Mutating a minibinder against a bacterial PKD domain

Our target was a PKD domain-containing protein from Bacteroidota, and the sequence may cover just one domain of it.

Target: MQNLIKNTLAFVSIIALTTFSACSKSEETPQSVETYFTPIAAFAFTMEEKNGSMLVTFTNTSSYADTYKWEFGDGNSSASGSPTHVYPIPVTKPKLYTIVLTASHSENGLSNKSSRILTINPPE

The starting design, a 92-residue minibinder: SEFEDKALEVARRLQEKFGYGQEVNLIIDGENLWRADVSYFDKEGRNRYLYTLKYDAKKKILIFILEDGSQREITFDEVLDAAIEVMRKKIQ

A model of the two together, with the target as the first chain:
Amino acid sequence: MQNLIKNTLAFVSIIALTTFSACSKSEETPQSVETYFTPIAAFAFTMEEKNGSMLVTFTNTSSYADTYKWEFGDGNSSASGSPTHVYPIPVTKPKLYTIVLTASHSENGLSNKSSRILTINPPE
Amino acid sequence: SEFEDKALEVARRLQEKFGYGQEVNLIIDGENLWRADVSYFDKEGRNRYLYTLKYDAKKKILIFILEDGSQREITFDEVLDAAIEVMRKKIQ
């Protein structure tokens, strides 16, 4: 399972649990089991009407991640950590947008997602 | 993926139908094992558990899991009705 790195250096997947000890395996460079925490995608948002549109401010609260992709549900996306985005305010019926944050760790390639659905209401 | 799309579609339909904000956390739970944890925000803004979907993409088995730990095998077409039943009971 050492397909993560194609060069001669490899990370040990799980076998390093034997550690204790004291080791004396001399020149063997131990491939430590790097504990890869899986990203936890998380965010909050606030909405503010501004200039006839809805300004949404996203706050990224993810853990164990260093790379992000936001899908705003209207075909637009962002790689910013904590972006803002503007939605039109609908005229008659509420409009729903599915927001997806993908939080990833660039070195281990793991990622997870969190999603919220925004409802933007017409003026009362 | 089909699983991901279904989990998100159902949450959107719940929010549209009931007016409570939905959150979906999509988690890889093993090779070919995917999980969606679904919750909603109550009137006080508190996040409340709703249900979990687990999907074994290799075996094509979808499991619907309730807060009490009970679970049953379900089809993709049945997810929305099952989710509506759970949501209705939660907000009574």
């Amino acid at each position: 399972m050492q397909n993560l790195i194609k060069n001669t250096l490899a990370f040990v997947s799980i076998i390093a649990l034997t550690t204790f000890s004291a080791c004396s395996k001399s020149e063997e460079t131990p491939q430590s089991v790097e504990t890869y925490f899986t990203p936890i995608a998380a965010f909050a948002f606030t909405m503010e009407e501004k200039n006839g549109s809805m300004l949404v401010t996203f706050t990224n609260t993810s853990s164990y991640a260093d790379t992000y992709k936001w899908e705003f549900g209207d075909g637009n996306s962002s790689a910013s950590g904590s972006p803002t985005h503007v939605y039109p305010i609908p005229v008659t019926k509420p409009k729903l947008y599915t927001i997806v944050l993908t939080a990833s760790h660039s070195e281990n390639g793991l990622s997870n997602k969190s999603s919220r659905i925004l409802t933007i209401n017409p003026p009362e | 993926s089909e699983f991901e799309d279904k989990a998100l579609e159902v949450a959107r339909r719940l929010q549209e139908k009931f007016g409570y904000g939905q959150e979906v956390n999509l988690i890889i739970d093993g090779e070919n094992l995917w999980r969606a944890d679904v919750s909603y925000f109550d009137k006080e803004g508190r996040n409340r558990y709703l249900y979990t979907l687990k999907y074994d993409a290799k075996k094509k088995i979808l499991i619907f899991i309730l807060e009490d730990g009970s679970q049953r095998e379900i089809t993709f077409d049945e997810v929305l009705d099952a989710a509506i039943e759970v949501m209705r009971k939660k907000i009574q």

The site centred on the target strand from N112 to T119, with L96, T98 and V100 alongside. The binder paired its first strand with that strand, backbone to backbone, and laid its first helix over the neighbouring side chains. Every structure and binding effect here was computed, not measured. Each variant changed one binder residue in the working design, the best so far, and was compared with it.

We began with V to I at position 24, for which we'd expect much weaker binding. V24, in the first strand, formed a backbone hydrogen bond with the target's S115. Isoleucine kept the bond and also pressed against S115, but the binder shifted. Perhaps there was no room for an extra carbon.

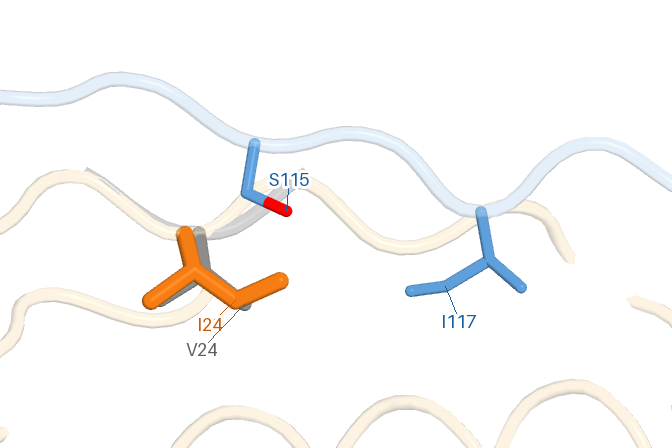
V to I at position 24 near target S115 and I117, with the old side chain gray, the new one orange and target residues blue. In every panel, a dashed line is a polar contact in that particular model; some don't hold up in repeat predictions, and the text doesn't count them.

With L to W at position 26, the binder was predicted to hold far more loosely. Like leucine, tryptophan paired with the backbone of the target's K113 and lay against that residue, and it added a hydrogen bond to S115. But the binder moved: its E4 stopped packing against K113 and its I28 lost a backbone bond to N112, although its E23 gained a bond to S114. The ring was probably too bulky.

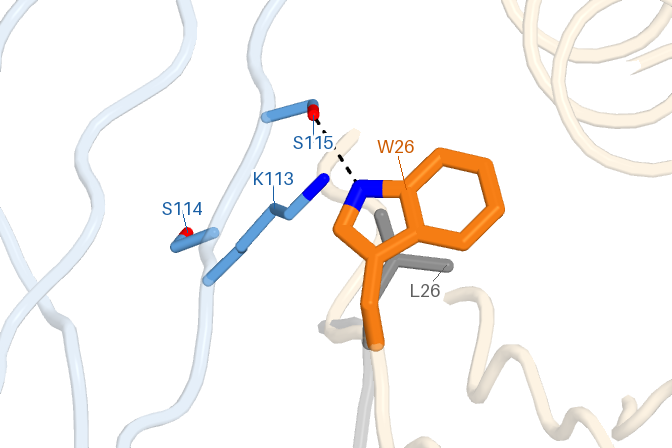
L to W at position 26, with target K113, S114 and S115.

There was reason to expect that E to D at position 16 would weaken binding greatly. E16, in the first helix, only grazed the target's L96, yet with aspartate no reliable complex emerged. Aspartate suits helices less well, but so slight a contact hardly explains the result.

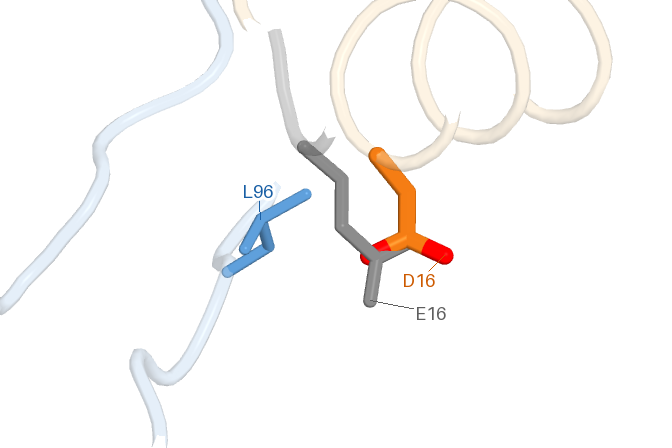
E to D at position 16, with target L96.

The binder with Q to E at position 22 came out as a far weaker predicted hit. Q22, in the first strand, brushed the target's S115, R116 and I117, and the variant could not be placed with confidence. Glutamate has nearly the same shape, so the new charge or the lost hydrogen-bond donor may have been responsible.

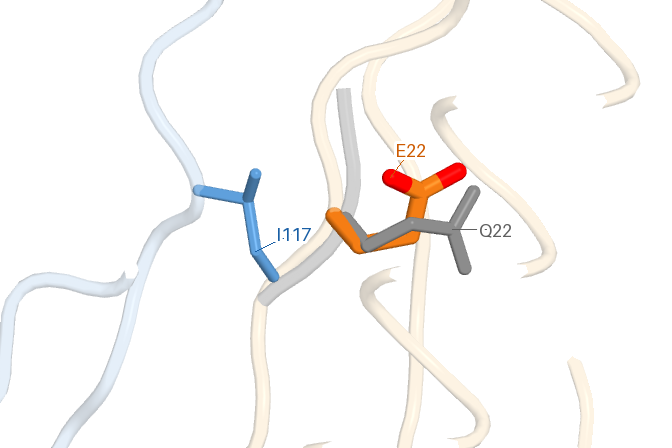
Q to E at position 22, laid onto the earlier design's pose, with target I117.

For V to Q at position 24, we'd expect binding well below the working design's. Glutamine preserved the backbone pairing with the target's S115 and added another hydrogen bond to it, yet the binder was displaced. Both larger side chains, greasy and polar, had now moved it, suggesting a tight space.

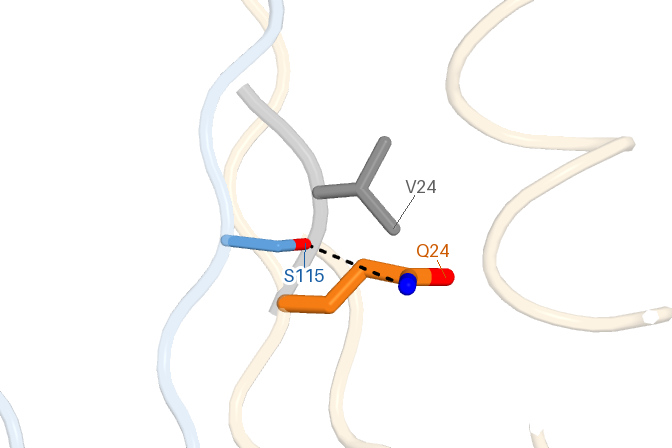
V to Q at position 24, with target S115.

Once E became R at position 16, the modelled binder gripped much less tightly. Arginine rested against the target's L96, which glutamate had scarcely reached. The binder shifted, trading the backbone bond from its I28 to N112 for a bond from its E23 to S114. Neither a shorter acid nor a longer base could replace glutamate, for reasons the contacts left unclear.

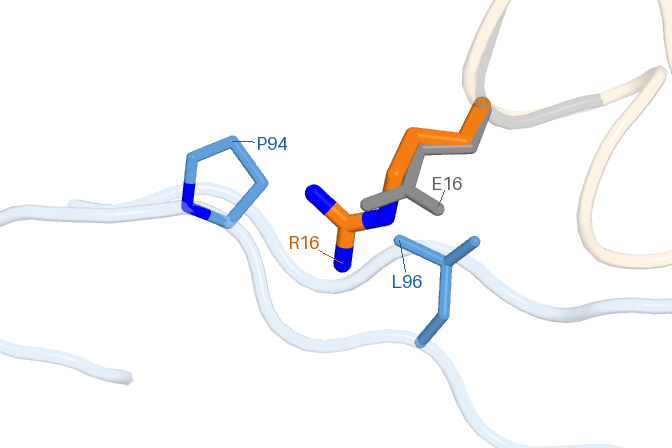
E to R at position 16, with the old binder laid onto the new pose, beside target P94 and L96.

We could expect Q to Y at position 15 to make binding far weaker. From the first helix, Q15 lay against the target's I117 and hydrogen-bonded to its backbone and to T119. Tyrosine gave no dependable arrangement. An amide can donate and accept hydrogen bonds at once, in a geometry that a large, rigid ring presumably could not copy.

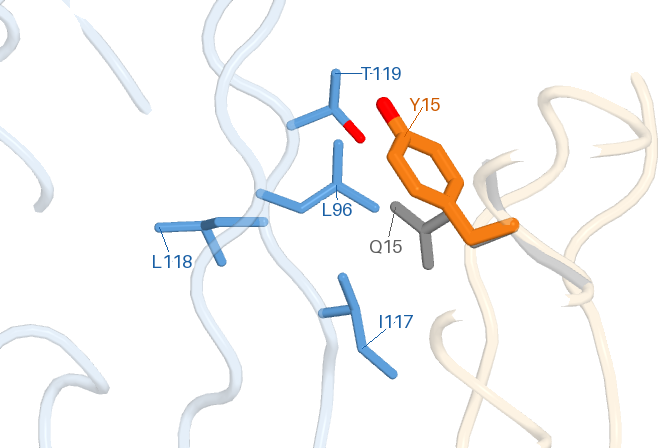
Q to Y at position 15, laid onto the earlier design's pose, with target L96, I117, L118 and T119.

The binder carrying L to I at position 26 was a much poorer computed hit. The backbone bond to the target's K113 survived, and the binder's E23 gained a bond to S114, but position 26 no longer packed against K113. Isoleucine branches closer to the backbone than leucine, so shape seemed to matter as well as size.

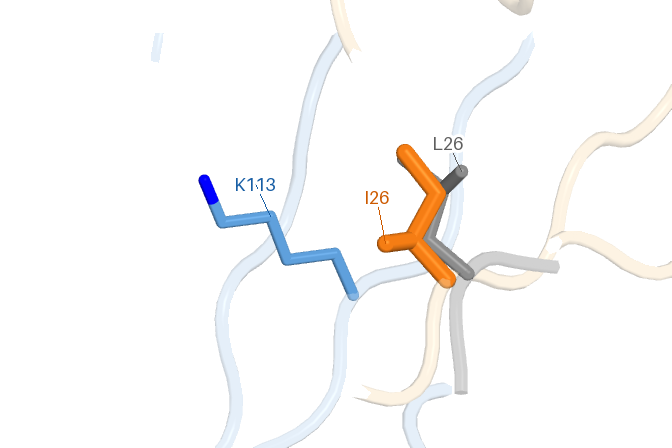
L to I at position 26, with target K113.

For E to Y at position 4, we'd expect a large drop in binding. E4, early in the first helix, lay against the target's K113 and formed a salt bridge with it. Tyrosine kept the packing and hydrogen-bonded to S115, while the binder shifted and its E23 bonded to S114. Those additions apparently could not make up for the lost charge pair.

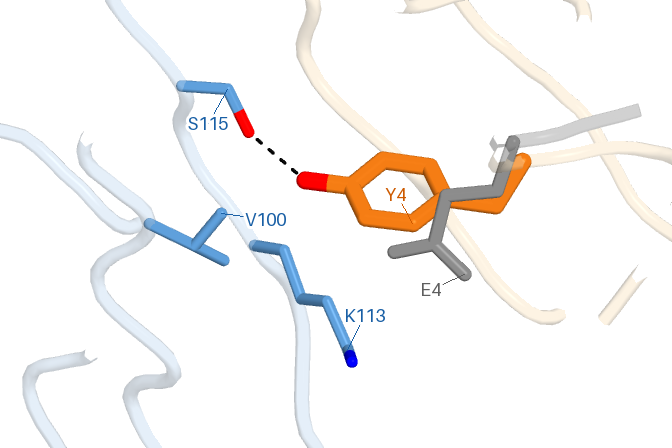
E to Y at position 4, with target V100, K113 and S115.

With N to K at position 25, the binder was predicted to hold the target more tightly. N25, in the first strand, hydrogen-bonded to the target's S114. Lysine did too, but it also lay along S114 and bonded to the backbone of A41 in a target loop. Its long chain and terminal amine probably supplied reach that asparagine lacked. This variant became the working design.

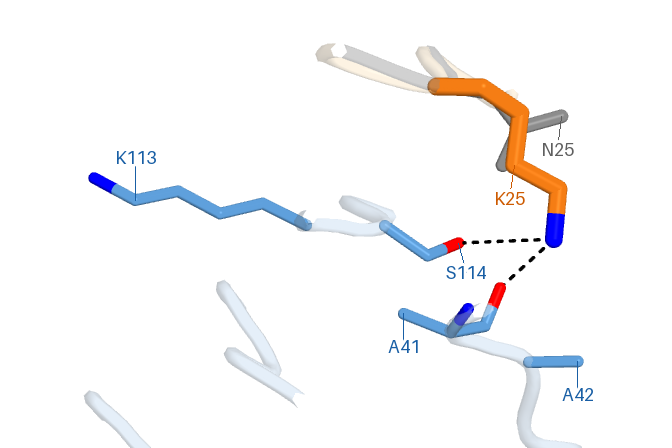
N to K at position 25, with target A41, A42, K113 and S114.

On this new background, there was reason to expect L to W at position 26 to weaken binding sharply. Tryptophan again kept the contacts with the target's K113 and bonded to S115, and the binder's E23 bonded to S114. However, the flanking binder residues lost their packing, K25 against S114 and I27 against N112, again suggesting too much bulk.

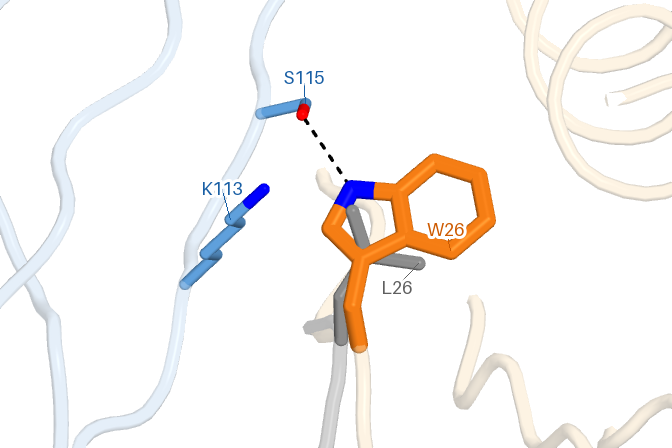
L to W at position 26 in the K25 design, with target K113 and S115.

The binder with F to M at position 41 was a far weaker hit in the prediction. F41, in the second strand, lay against the target's R116, and methionine left the binding mode uncertain. A flat aromatic face suits arginine, and a flexible chain may have been a poor substitute.

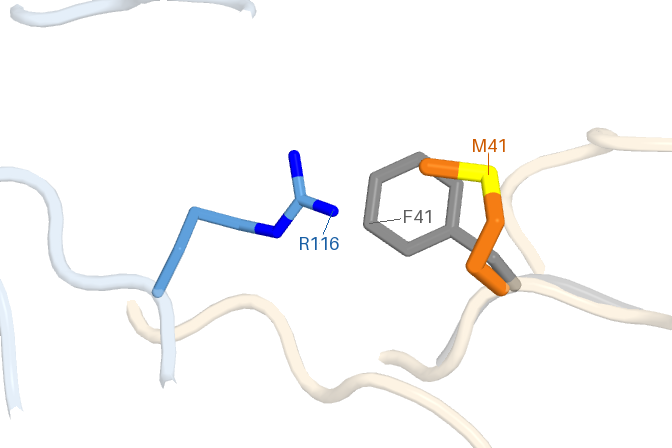
F to M at position 41, laid onto the earlier design's pose, with target R116.

For R to L at position 12, we'd expect much weaker binding than the working design's. R12 extended from the first helix onto the target's L96 and I117. Leucine might seem a natural partner for these, but no trustworthy complex resulted. Arginine's long stem may have covered that patch while leaving its charged tip in water.

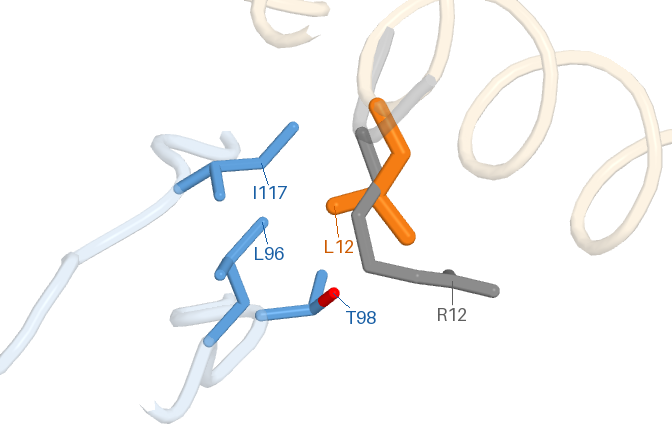
R to L at position 12, with target L96, T98 and I117.

Once L became Q at position 8, the computed hold was far looser. L8, in the first helix, sat against the target's T98. Glutamine touched both T98 and S115, and the binder's E23 bonded to S114, but its K25 stopped packing there. A polar amide probably fitted this sheltered spot less well than a hydrocarbon.

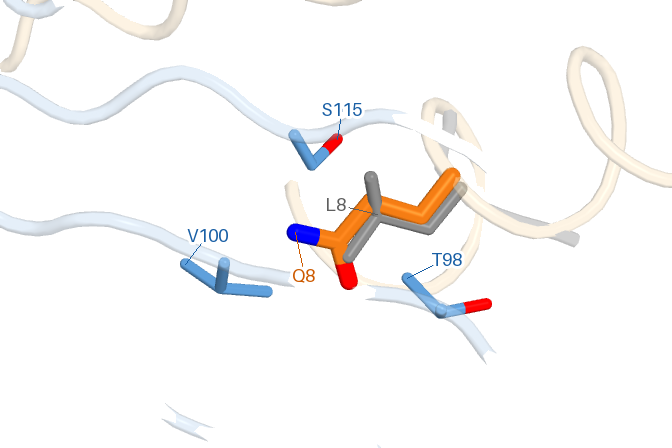
L to Q at position 8, with target T98, V100 and S115.

There was reason to expect that I to Q at position 28 would make binding stronger. Both residues made the same backbone hydrogen bond to the target's N112, so the contacts did not explain the gain. A polar side chain may simply have suited this end of the paired strand. This variant, still carrying K25, became the working design.

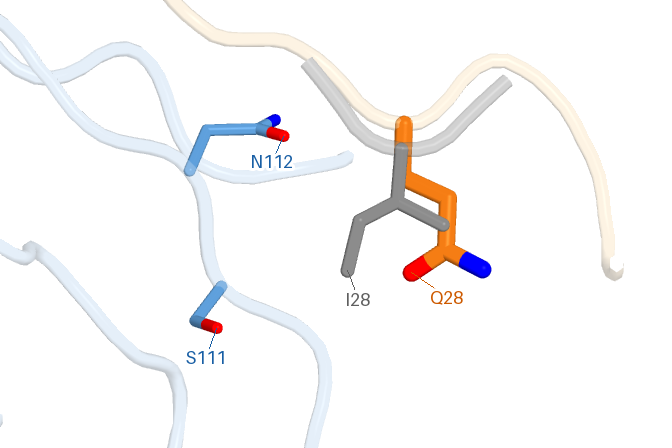
I to Q at position 28, with target S111 and N112.

The binder with E to G at position 23 was a much weaker predicted hit. E23, in the first strand, lay against the target's R116, and with glycine no convincing placement was found. Losing the side chain removed that surface and a complementary charge, and may also have loosened the strand.

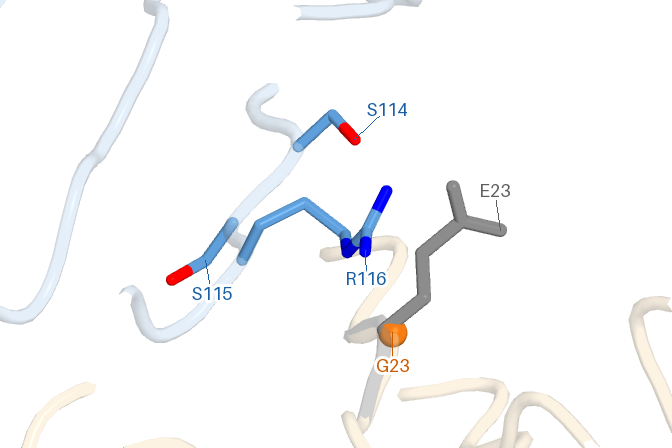
E to G at position 23, laid onto the earlier design's pose, with target S114, S115 and R116.

For L to D at position 26, we'd expect far weaker binding. Aspartate kept the backbone bond to the target's K113, but neither packed against it nor formed a salt bridge. The binder's E4 and I27 lost their packing, and its K25 lost the bond to S114. New contacts, from its E16 to L96 and its E23 to S114, did not compensate. Leucine's particular nonpolar shape again seemed important.

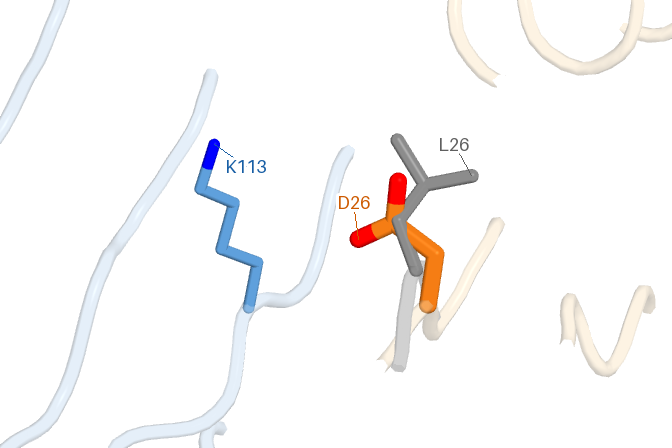
L to D at position 26, with the old binder laid onto the new pose, beside target K113.

With K to D at position 25, the binder was modelled as binding more loosely. Aspartate kept a hydrogen bond to the target's S114 and formed a salt bridge with the target's K6, but gave up the packing on S114 and the bond to A41. Like asparagine, it was probably too short to do lysine's job.

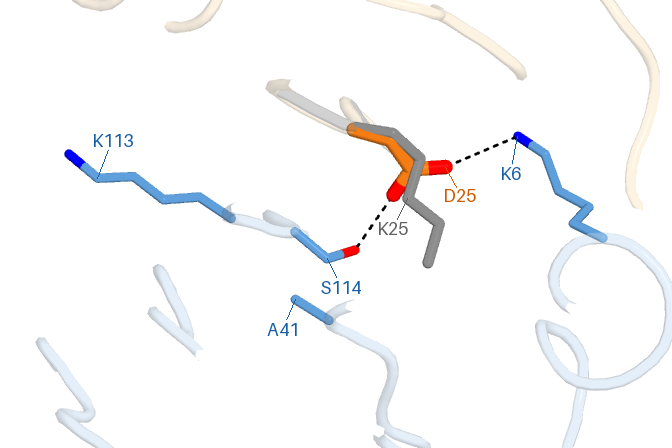
K to D at position 25, with the old binder laid onto the new pose, beside target K6, A41, K113 and S114.

The best design overall carried N to K at position 25 and I to Q at position 28. Its interface was modelled with confidence, and its predicted binding was far better than the starting design's.

Final design: SEFEDKALEVARRLQEKFGYGQEVKLIQDGENLWRADVSYFDKEGRNRYLYTLKYDAKKKILIFILEDGSQREITFDEVLDAAIEVMRKKIQ

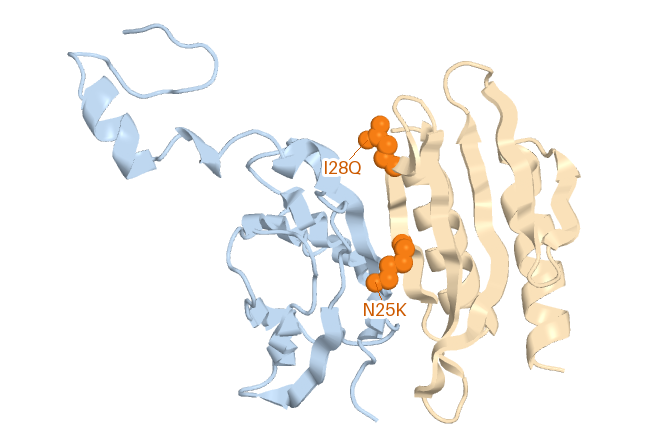
The whole final complex, with the target pale blue, the binder pale orange and the side chains that differ from the start as orange spheres.

So what did this target want? The predictions favored a binder strand paired through positions 24, 26 and 28 with the target's S115, K113 and N112. That strand did best with compact valine at 24, lysine at 25 reaching the target's A41, leucine at 26 and polar glutamine at 28. From the binder's helix, they favored an acid at 4 for K113, nonpolar leucine at 8 for T98, long arginine at 12 for L96, and an amide at 15 for I117 and T119. The target's R116 was best met by glutamate at 23 and an aromatic ring at 41.

The predictions argued against extra bulk at 24 or 26, short side chains at 25, and replacing the binder's E16 or Q22, however lightly they touched. They also cautioned against chasing new contacts at the expense of existing ones: the bond from the binder's E23 to the target's S114 appeared repeatedly, and always in variants expected to bind much more weakly.